The target was NapD, a chaperone for the periplasmic nitrate reductase NapA.

Target sequence: MNICGCLAHVAPDHTSAAARVMKGTPGVEIHAETEDGRFVVVVEDTPTRLASETIMDLHQIPGVISLTLTYHHFEDLADAHPQPDAPSPTTSRRPTQ

Starting antibody Fv: VH: EVQLQQSGPELVKPGASVKMSCKASGYIFAFYSTHWVKQKPGQGLEWIGYIAELLGWTKYNEKFKGKATLTSDKSSSTAYMELSSLTSEDSAVYYCARGFALAYWGQGTLVTVSA VL: DIVMTQSPATLSVTPGDRVSLSCRASQSVDGDVHWYRQKSHESPRLLIKYGSTLASGIPSRFSGSGSGSDFTLSINSVEPEDVGVYYCQNSDDSSITFGSGTKLEIK

In silico complex, binder last:
Amino acid sequence: MNICGCLAHVAPDHTSAAARVMKGTPGVEIHAETEDGRFVVVVEDTPTRLASETIMDLHQIPGVISLTLTYHHFEDLADAHPQPDAPSPTTSRRPTQ
Amino acid sequence: EVQLQQSGPELVKPGASVKMSCKASGYIFAFYSTHWVKQKPGQGLEWIGYIAELLGWTKYNEKFKGKATLTSDKSSSTAYMELSSLTSEDSAVYYCARGFALAYWGQGTLVTVSA
Amino acid sequence: DIVMTQSPATLSVTPGDRVSLSCRASQSVDGDVHWYRQKSHESPRLLIKYGSTLASGIPSRFSGSGSGSDFTLSINSVEPEDVGVYYCQNSDDSSITFGSGTKLEIK
């Protein structure tokens, strides 16, 4: 399952409308908003849509100036359930920002 | 499984400070925000503020500016709240929770300020 | 700040009743209203997010509706385990405001 941390920047006169679209989008959660229209957004895979596809949808929201992938984590869910005892070799390390 | 494990109860004197912790597990702490909520005995819920771990952004309820200080440590996946200049009005249970929809809550930390 | 007004303050019902709990915002808000139940001596639990979305693991007897300034939590058929205090919460401006709560009791 893909989990992406994104920094979105939205034009000041579009922030309320864009936030509403983001909050209504499956797989998307807002975790911070600044007064100048920047958002910290978490995007993860859903049963019907990949995080990468959802990120492309977020780019299309009116007023979105930029959407930067600041963090990407892939968790191998090959068992169709929570990670088994043999996770991906890279899961014990994560870049820090 | 997402879990928020809070530090144990505190019995403190007026004028002192207390620092409590909220240890996160089951998610990538750095992506998310931690909110703090006060509940006095037999009363409702009052939002204190949040810290967004990715860039260290904080926002406080105006009522708690100067009272509460929110920090975190990404390496230990732990959020902290410090309360200063304690009075009897600060006696409450303090919760941590994840995200603006507050989907996951800690078990609460009881603070008792006793003269 | 936005004030969230809940009514009634206390509601006493019989198991099987359909109930509705009201939450009114002091001004029009987007659908950033969430609902929680707090059982005695427990942390609050999210029931409904964004006005109408059922939270994970919450029974389908719970539903949320409303828009603008008026929001409703409905319980289709109250069960004894639903006893507790229900809070609404607004997060519309990246700040959080809770309602004063509605206590649900079983007769």

The site was mainly a face of strands, including residues 3–7, 29–34, Val40, Val42, Thr70 and Tyr71, flanked by loops and by a helix carrying Arg20 and Lys23. Below, H: and L: mark the antibody's heavy and light chains, and unprefixed residues belong to the target. Numbering is sequential along each chain.

All structures and effects came from computation, and none was measured by experiment. Each mutant was compared with the parent, meaning the best design up to that point.

## Mutant 1

The first mutant was H:p.Ser33Gln + L:p.Tyr50Glu. H:Ser33, in CDR-H1, had hydrogen-bonded to both the backbone and side chain of His31, while L:Tyr50, in CDR-L2, had rested against Lys23. The pair was predicted to render the binder less potent, and the parent stayed.

H:Gln33 kept only a hydrogen bond to the His31 backbone, and H:Tyr32 and H:Phe100 lost their packing on that residue. L:Glu50 found no lasting partner, despite carrying the opposite charge to Lys23. Either substitution could have been responsible.

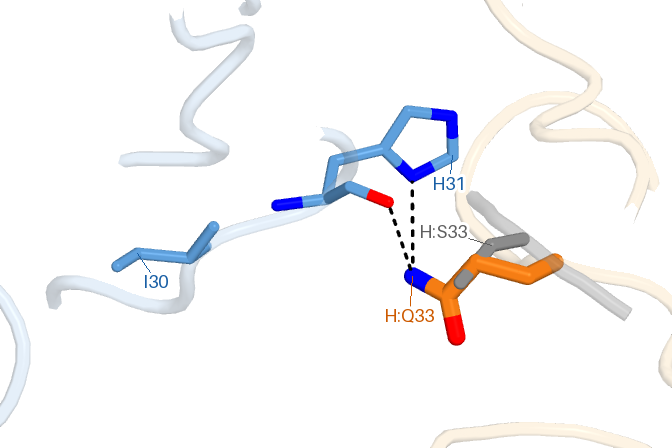
H:p.Ser33Gln beside Ile30 and His31, with the old side chain in gray, the new one in orange and target residues in blue. The close-ups each come from a single predicted structure, whose polar contacts are dashed; some don't hold up in repeat predictions, and the text doesn't count them.

## Mutant 2

Next came H:p.Leu55Ile + L:p.Tyr50Arg. H:Leu55, in CDR-H2, had only grazed Leu7, and L:Tyr50 had lain against Lys23. Relative to the parent, the pair seemed in the model to strongly favor complex formation, and this mutant became the new parent.

H:Ile55 packed against Val40, while H:Trp57 left Ala32, Arg38 and Val40 and picked up Glu35. L:Arg50 still leaned on Lys23, presumably through its aliphatic stem. Isoleucine may have fitted the hydrophobic strand surface better, though the two contributions could not be separated.

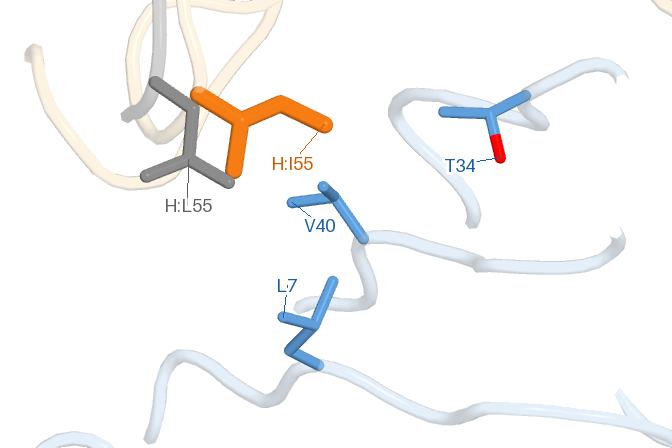
H:p.Leu55Ile with Leu7, Thr34 and Val40.

## Mutant 3

H:p.Phe31Tyr + H:p.Leu54Ser altered two hydrophobic contacts. In this parent, H:Phe31 had covered Cys4, Gly5, Thr70 and His72, and H:Leu54 had touched Val40. With both substitutions in place, predicted engagement of the target was far worse, and they were dropped.

No reliable binding arrangement emerged, so there were no new contacts to interpret. Each substitution brought a hydroxyl to a largely nonpolar patch, where burying it without a partner could have been costly.

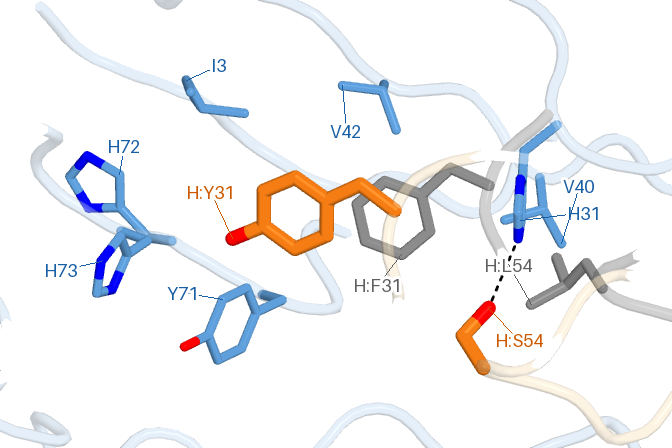
H:p.Phe31Tyr + H:p.Leu54Ser near Ile3, Val40, Val42 and Tyr71.

## Mutant 4

In H:p.Tyr32Leu + H:p.Ala52Pro, the old tyrosine had packed against His31 and Val42, and the alanine had just brushed His31 and Ala32. The combination was predicted to make the binder much less potent and was not kept.

Again the model could not place the antibody with confidence. Leucine may have been a poor stand-in for the flat ring, or proline may have distorted CDR-H2.

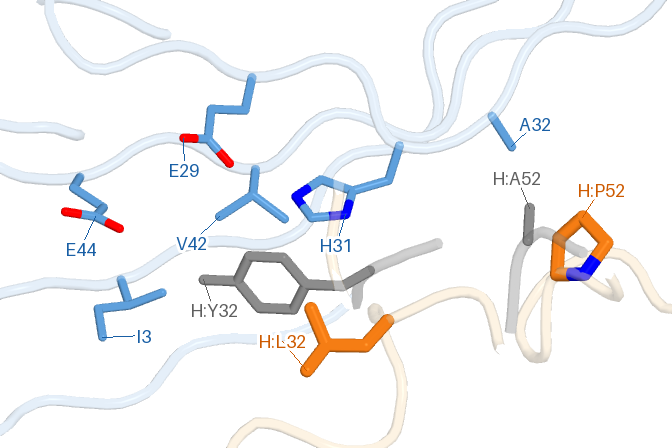
H:p.Tyr32Leu + H:p.Ala52Pro near His31, Ala32, Val42 and Glu44.

## Mutant 5

This mutant carried H:p.Trp57Tyr + L:p.Asp92Glu. H:Trp57 had sat against Thr34 and Glu35, whereas L:Asp92, in CDR-L3, had scarcely reached Lys23. Compared with the parent, the pair appeared to favor the modelled complex, and both substitutions were carried forward.

H:Tyr57 lay along Glu33, Thr34 and Glu35 and hydrogen-bonded to Glu35. L:Glu92 made no persistent contact. The tyrosine was thus the likelier contributor, offering a ring for packing and a hydroxyl suited to this acidic stretch, although it was not tried alone.

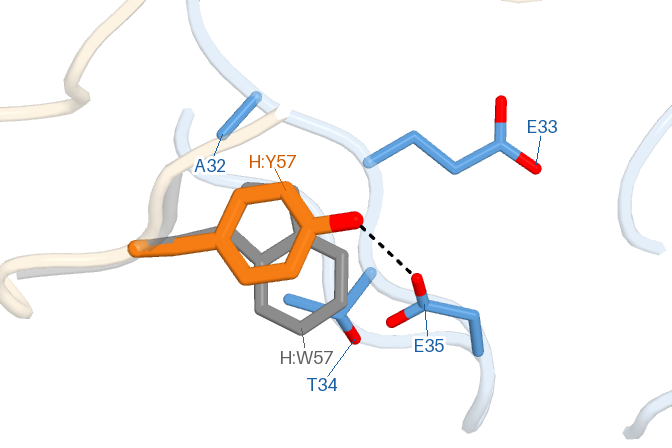
H:p.Trp57Tyr alongside Glu33, Thr34 and Glu35.

## Mutant 6

H:p.Ser33Gln + L:p.Ser56Gly combined a change at the serine bonded to His31 with one at a CDR-L2 serine that had no regular contact. The target was predicted to be engaged far worse than by the parent, which was retained.

H:Gln33 bonded to the backbone of Ile30 and His31 but lost the His31 side chain, and L:Gly56 stayed uninvolved. The antibody shifted, breaking the salt bridge from framework L:Lys49 to Glu29. Glutamine was probably too long to reproduce serine's close fit.

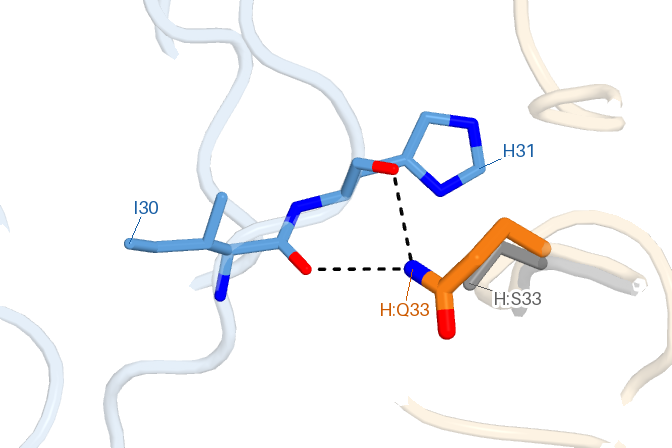
H:p.Ser33Gln next to Ile30 and His31.

## Mutant 7

H:p.Ser33Lys + L:p.Asp32Tyr replaced the serine holding His31 and the CDR-L1 aspartate that had formed a salt bridge with Lys23. Together they rendered the binder far less potent in the prediction and were discarded.

The antibody docked differently. H:Lys33 packed against Glu29 and His31 and bonded to the Ile30 backbone, while L:Tyr32 rested on Lys23 and Gly24 and bonded to the backbone of Arg20 and Gly24. These contacts apparently could not make up for the lost His31 hydrogen bonds and charge pairing.

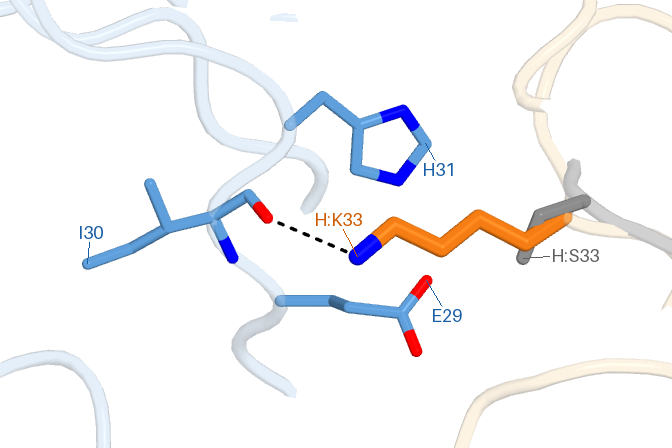
H:p.Ser33Lys with Glu29, Ile30 and His31.

## Mutant 8

The substitutions here were H:p.Tyr50Ile + H:p.Tyr104Trp. H:Tyr50 had packed on Ala32 and hydrogen-bonded to the Glu33 backbone, while H:Tyr104, in CDR-H3, had no stable contact. The pair seemed to strongly disfavor the computed complex, so the parent remained.

H:Ile50 merely skimmed His31, and H:Trp104 still made no steady contact. L:Asp93 came close to the like-charged Glu33, and H:Phe31 lost Ile3 and Cys4. Losing the reach and hydroxyl of H:Tyr50 was the more plausible cause.

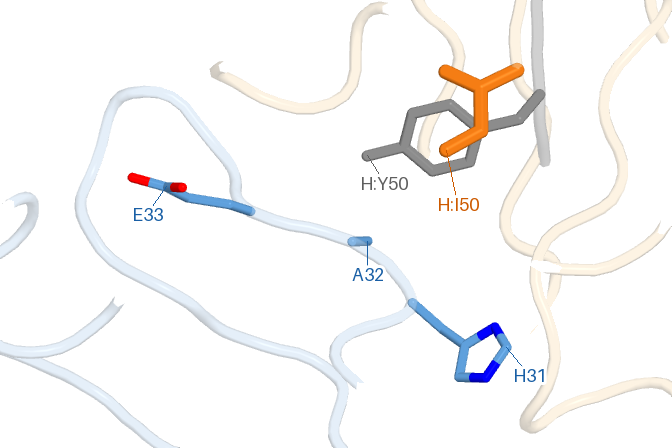
H:p.Tyr50Ile near His31, Ala32 and Glu33.

## Mutant 9

H:p.Leu54Gly + L:p.Ser56Trp removed a side chain that had lain on Val40 and Thr70 and enlarged one that had no lasting contact. The target was predicted to be engaged about as well as by the parent, which kept its place.

H:Gly54 only brushed Phe74 and Glu75, and L:Trp56 did not settle on the target. The leucine's packing therefore looked dispensable, which cast more suspicion on H:Tyr31 in mutant 3.

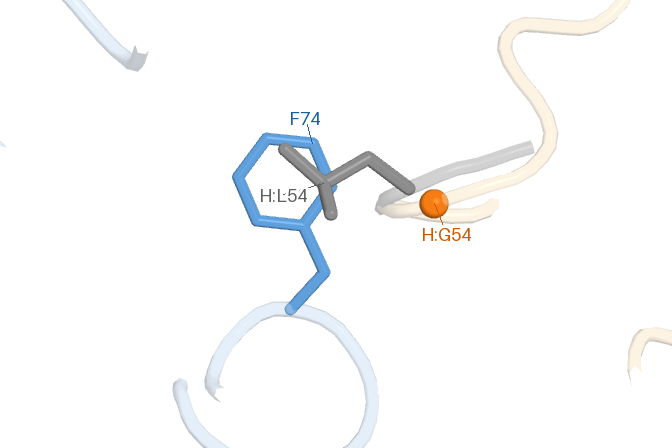
H:p.Leu54Gly with Phe74.

## Mutant 10

H:p.Ser33Val + L:p.Ser56Arg again changed the serine bonded to His31 and the uninvolved light-chain serine. The pair was expected to leave the binder much less potent and was not adopted.

H:Val33 touched His31 without hydrogen-bonding to it, and L:Arg56 found no steady partner. The antibody moved, and H:Tyr57 lost its packing on Glu35. Since L:56 had just tolerated tryptophan, the likelier problem was valine, which is branched and lacks a hydroxyl.

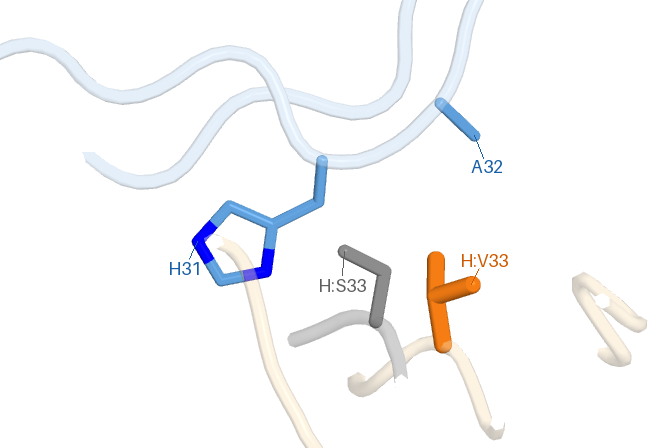
H:p.Ser33Val beside His31 and Ala32.

## Mutant 11

H:p.Tyr104Thr + L:p.Ser56Thr replaced two residues that had no persistent contact with the target. In the model, they seemed to leave complex formation essentially unaffected, and the parent was unchanged.

Neither threonine gained a contact, consistent with both positions lying outside the working interface.

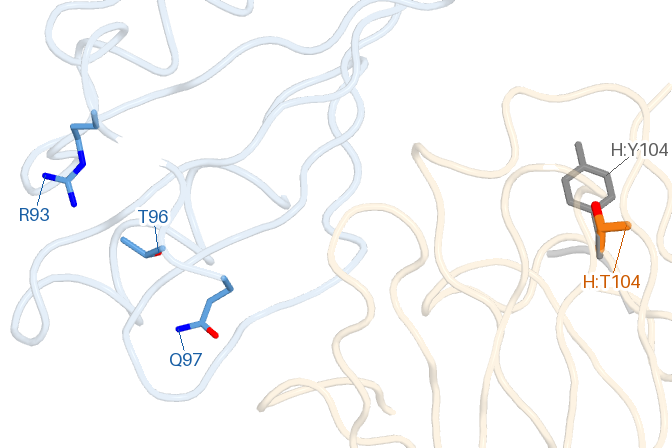
H:p.Tyr104Thr with Arg93, Thr96 and Gln97.

## Mutant 12

In H:p.Ile55Lys + L:p.Asp32His, the isoleucine had packed against Val40 and the aspartate had paired with Lys23. With these substitutions, computed engagement was far worse than the parent's, and they were set aside.

The model gave no trustworthy placement. Lysine would have brought a charge to hydrophobic Val40, near Arg38, and histidine would have removed the negative partner of Lys23. Either might have been enough.

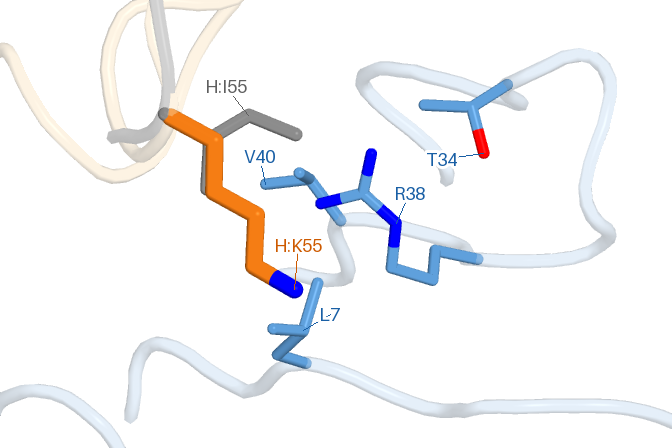
H:p.Ile55Lys near Leu7, Thr34, Arg38 and Val40.

## Mutant 13

H:p.Phe31Tyr + H:p.Ser33Thr made two chemically conservative changes in CDR-H1. H:Phe31 had covered Ile3, Cys4, Gly5 and Tyr71, and H:Ser33 had been bonded to His31. The pair was predicted to render the binder far less potent, and the parent stood.

The antibody adopted another orientation. H:Tyr31 kept Ile3 and made a backbone hydrogen bond to His31, while H:Thr33 only packed against His31. Threonine's extra methyl may have spoiled the hydrogen-bond geometry, though H:Tyr31 had also appeared in an earlier large loss.

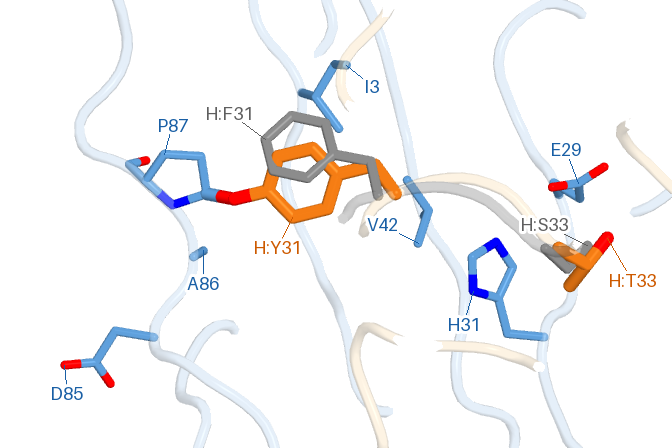
H:p.Phe31Tyr + H:p.Ser33Thr with Ile3, Glu29, His31 and Val42.

## Mutant 14

H:p.Phe31Val + H:p.Leu54Thr shrank the side chain covering Ile3, Cys4, Gly5 and Tyr71, and the one on Val40 and Thr70. Relative to the parent, modelled complex formation seemed about the same, so neither was carried forward.

H:Val31 packed against Gly5, Val42 and Tyr71, and H:Thr54 kept the leucine's partners. Apparently H:31 did not need an aromatic ring, and H:54 could accept a hydroxyl.

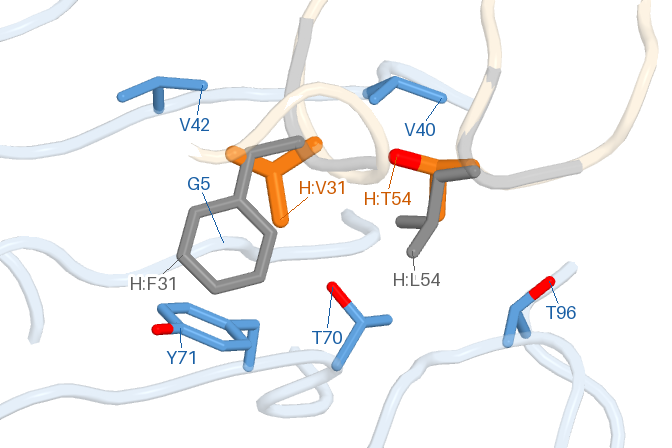
H:p.Phe31Val + H:p.Leu54Thr near Gly5, Val40, Val42, Thr70 and Tyr71.

## Mutant 15

H:p.Gly99Met + L:p.Arg50Tyr added a side chain to a CDR-H3 glycine at the edge of His31 and restored tyrosine where arginine had leaned on Lys23. The target was predicted to be engaged much worse, and the mutant was dropped.

H:Met99 hardly touched His31, and L:Tyr50 no longer held Lys23. The antibody shifted, and H:Ser33 lost part of its hydrogen bonding to His31. Methionine may have crowded that region, although the reversion could also have contributed.

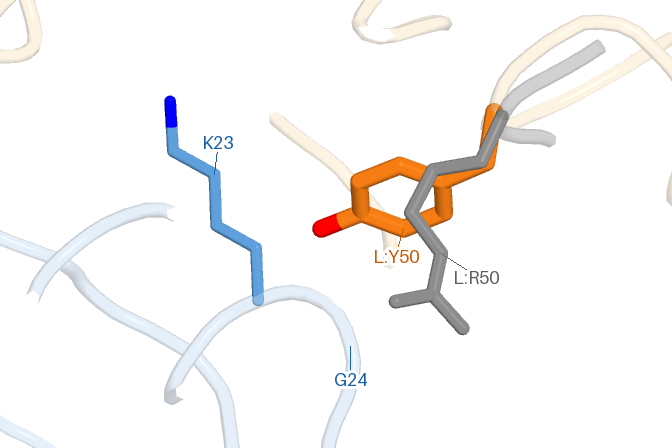
L:p.Arg50Tyr beside Lys23 and Gly24.

## Mutant 16

H:p.Phe31Met + L:p.Arg50Val replaced the ring on Ile3, Cys4, Gly5 and Tyr71 and the arginine against Lys23. The pair left the binder neither more nor less potent in the prediction, and the parent was kept.

H:Met31 preserved those contacts and added Val42, as might be expected of a flexible nonpolar side chain. L:Val50 lost Lys23, and the L:Lys49 salt bridge to Glu29 disappeared, while H:Lys74 gained a hydrogen bond to Tyr71. Either the arginine was dispensable or gains elsewhere offset its loss.

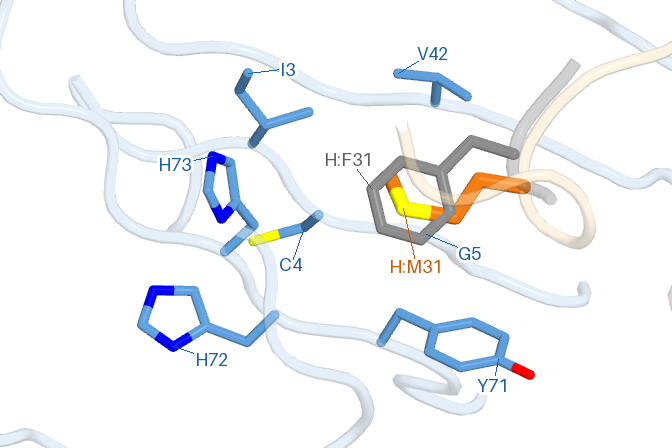
H:p.Phe31Met with Ile3, Cys4, Gly5, Val42 and Tyr71.

## The resulting design and what NapD wanted

The best design was mutant 5, which differed from the start by H:p.Leu55Ile + H:p.Trp57Tyr + L:p.Tyr50Arg + L:p.Asp92Glu. It was predicted to bind far better than the starting antibody, with a confidently modelled interface.

Final sequence: VH: EVQLQQSGPELVKPGASVKMSCKASGYIFAFYSTHWVKQKPGQGLEWIGYIAELIGYTKYNEKFKGKATLTSDKSSSTAYMELSSLTSEDSAVYYCARGFALAYWGQGTLVTVSA VL: DIVMTQSPATLSVTPGDRVSLSCRASQSVDGDVHWYRQKSHESPRLLIKRGSTLASGIPSRFSGSGSGSDFTLSINSVEPEDVGVYYCQNSEDSSITFGSGTKLEIK

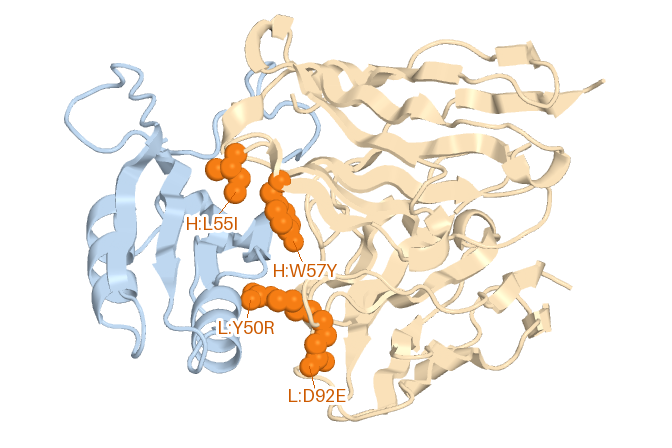
The whole final complex, with the target in pale blue, the binder in pale orange and the side chains that differ from the start as orange spheres.

Above all, the predictions favored serine at H:33, hydrogen-bonded to His31. Every mutant replacing it did worse, though each also carried a second substitution. Around it they favored a nonpolar side chain at H:31 (Phe, Met or Val), isoleucine at H:55 against Val40, and tyrosines at H:32, H:50 and H:57, which combined packing with hydrogen bonds to Glu44, the Glu33 backbone and Glu35, respectively.

On the light chain, the favored design paired L:Asp30 with Arg20 and L:Asp32 with Lys23, and both mutants lacking L:Asp32 fared far worse. Arginine at L:50 arrived with the largest predicted gain but did not appear essential, and H:54, H:104 and L:56 tolerated quite different residues.

With the caveat that substitutions always came in pairs, the predictions argued against anything larger or branched at H:33, tyrosine at H:31, proline at H:52, a positive charge at H:55, bulk at H:99, and losing the acid opposite Lys23.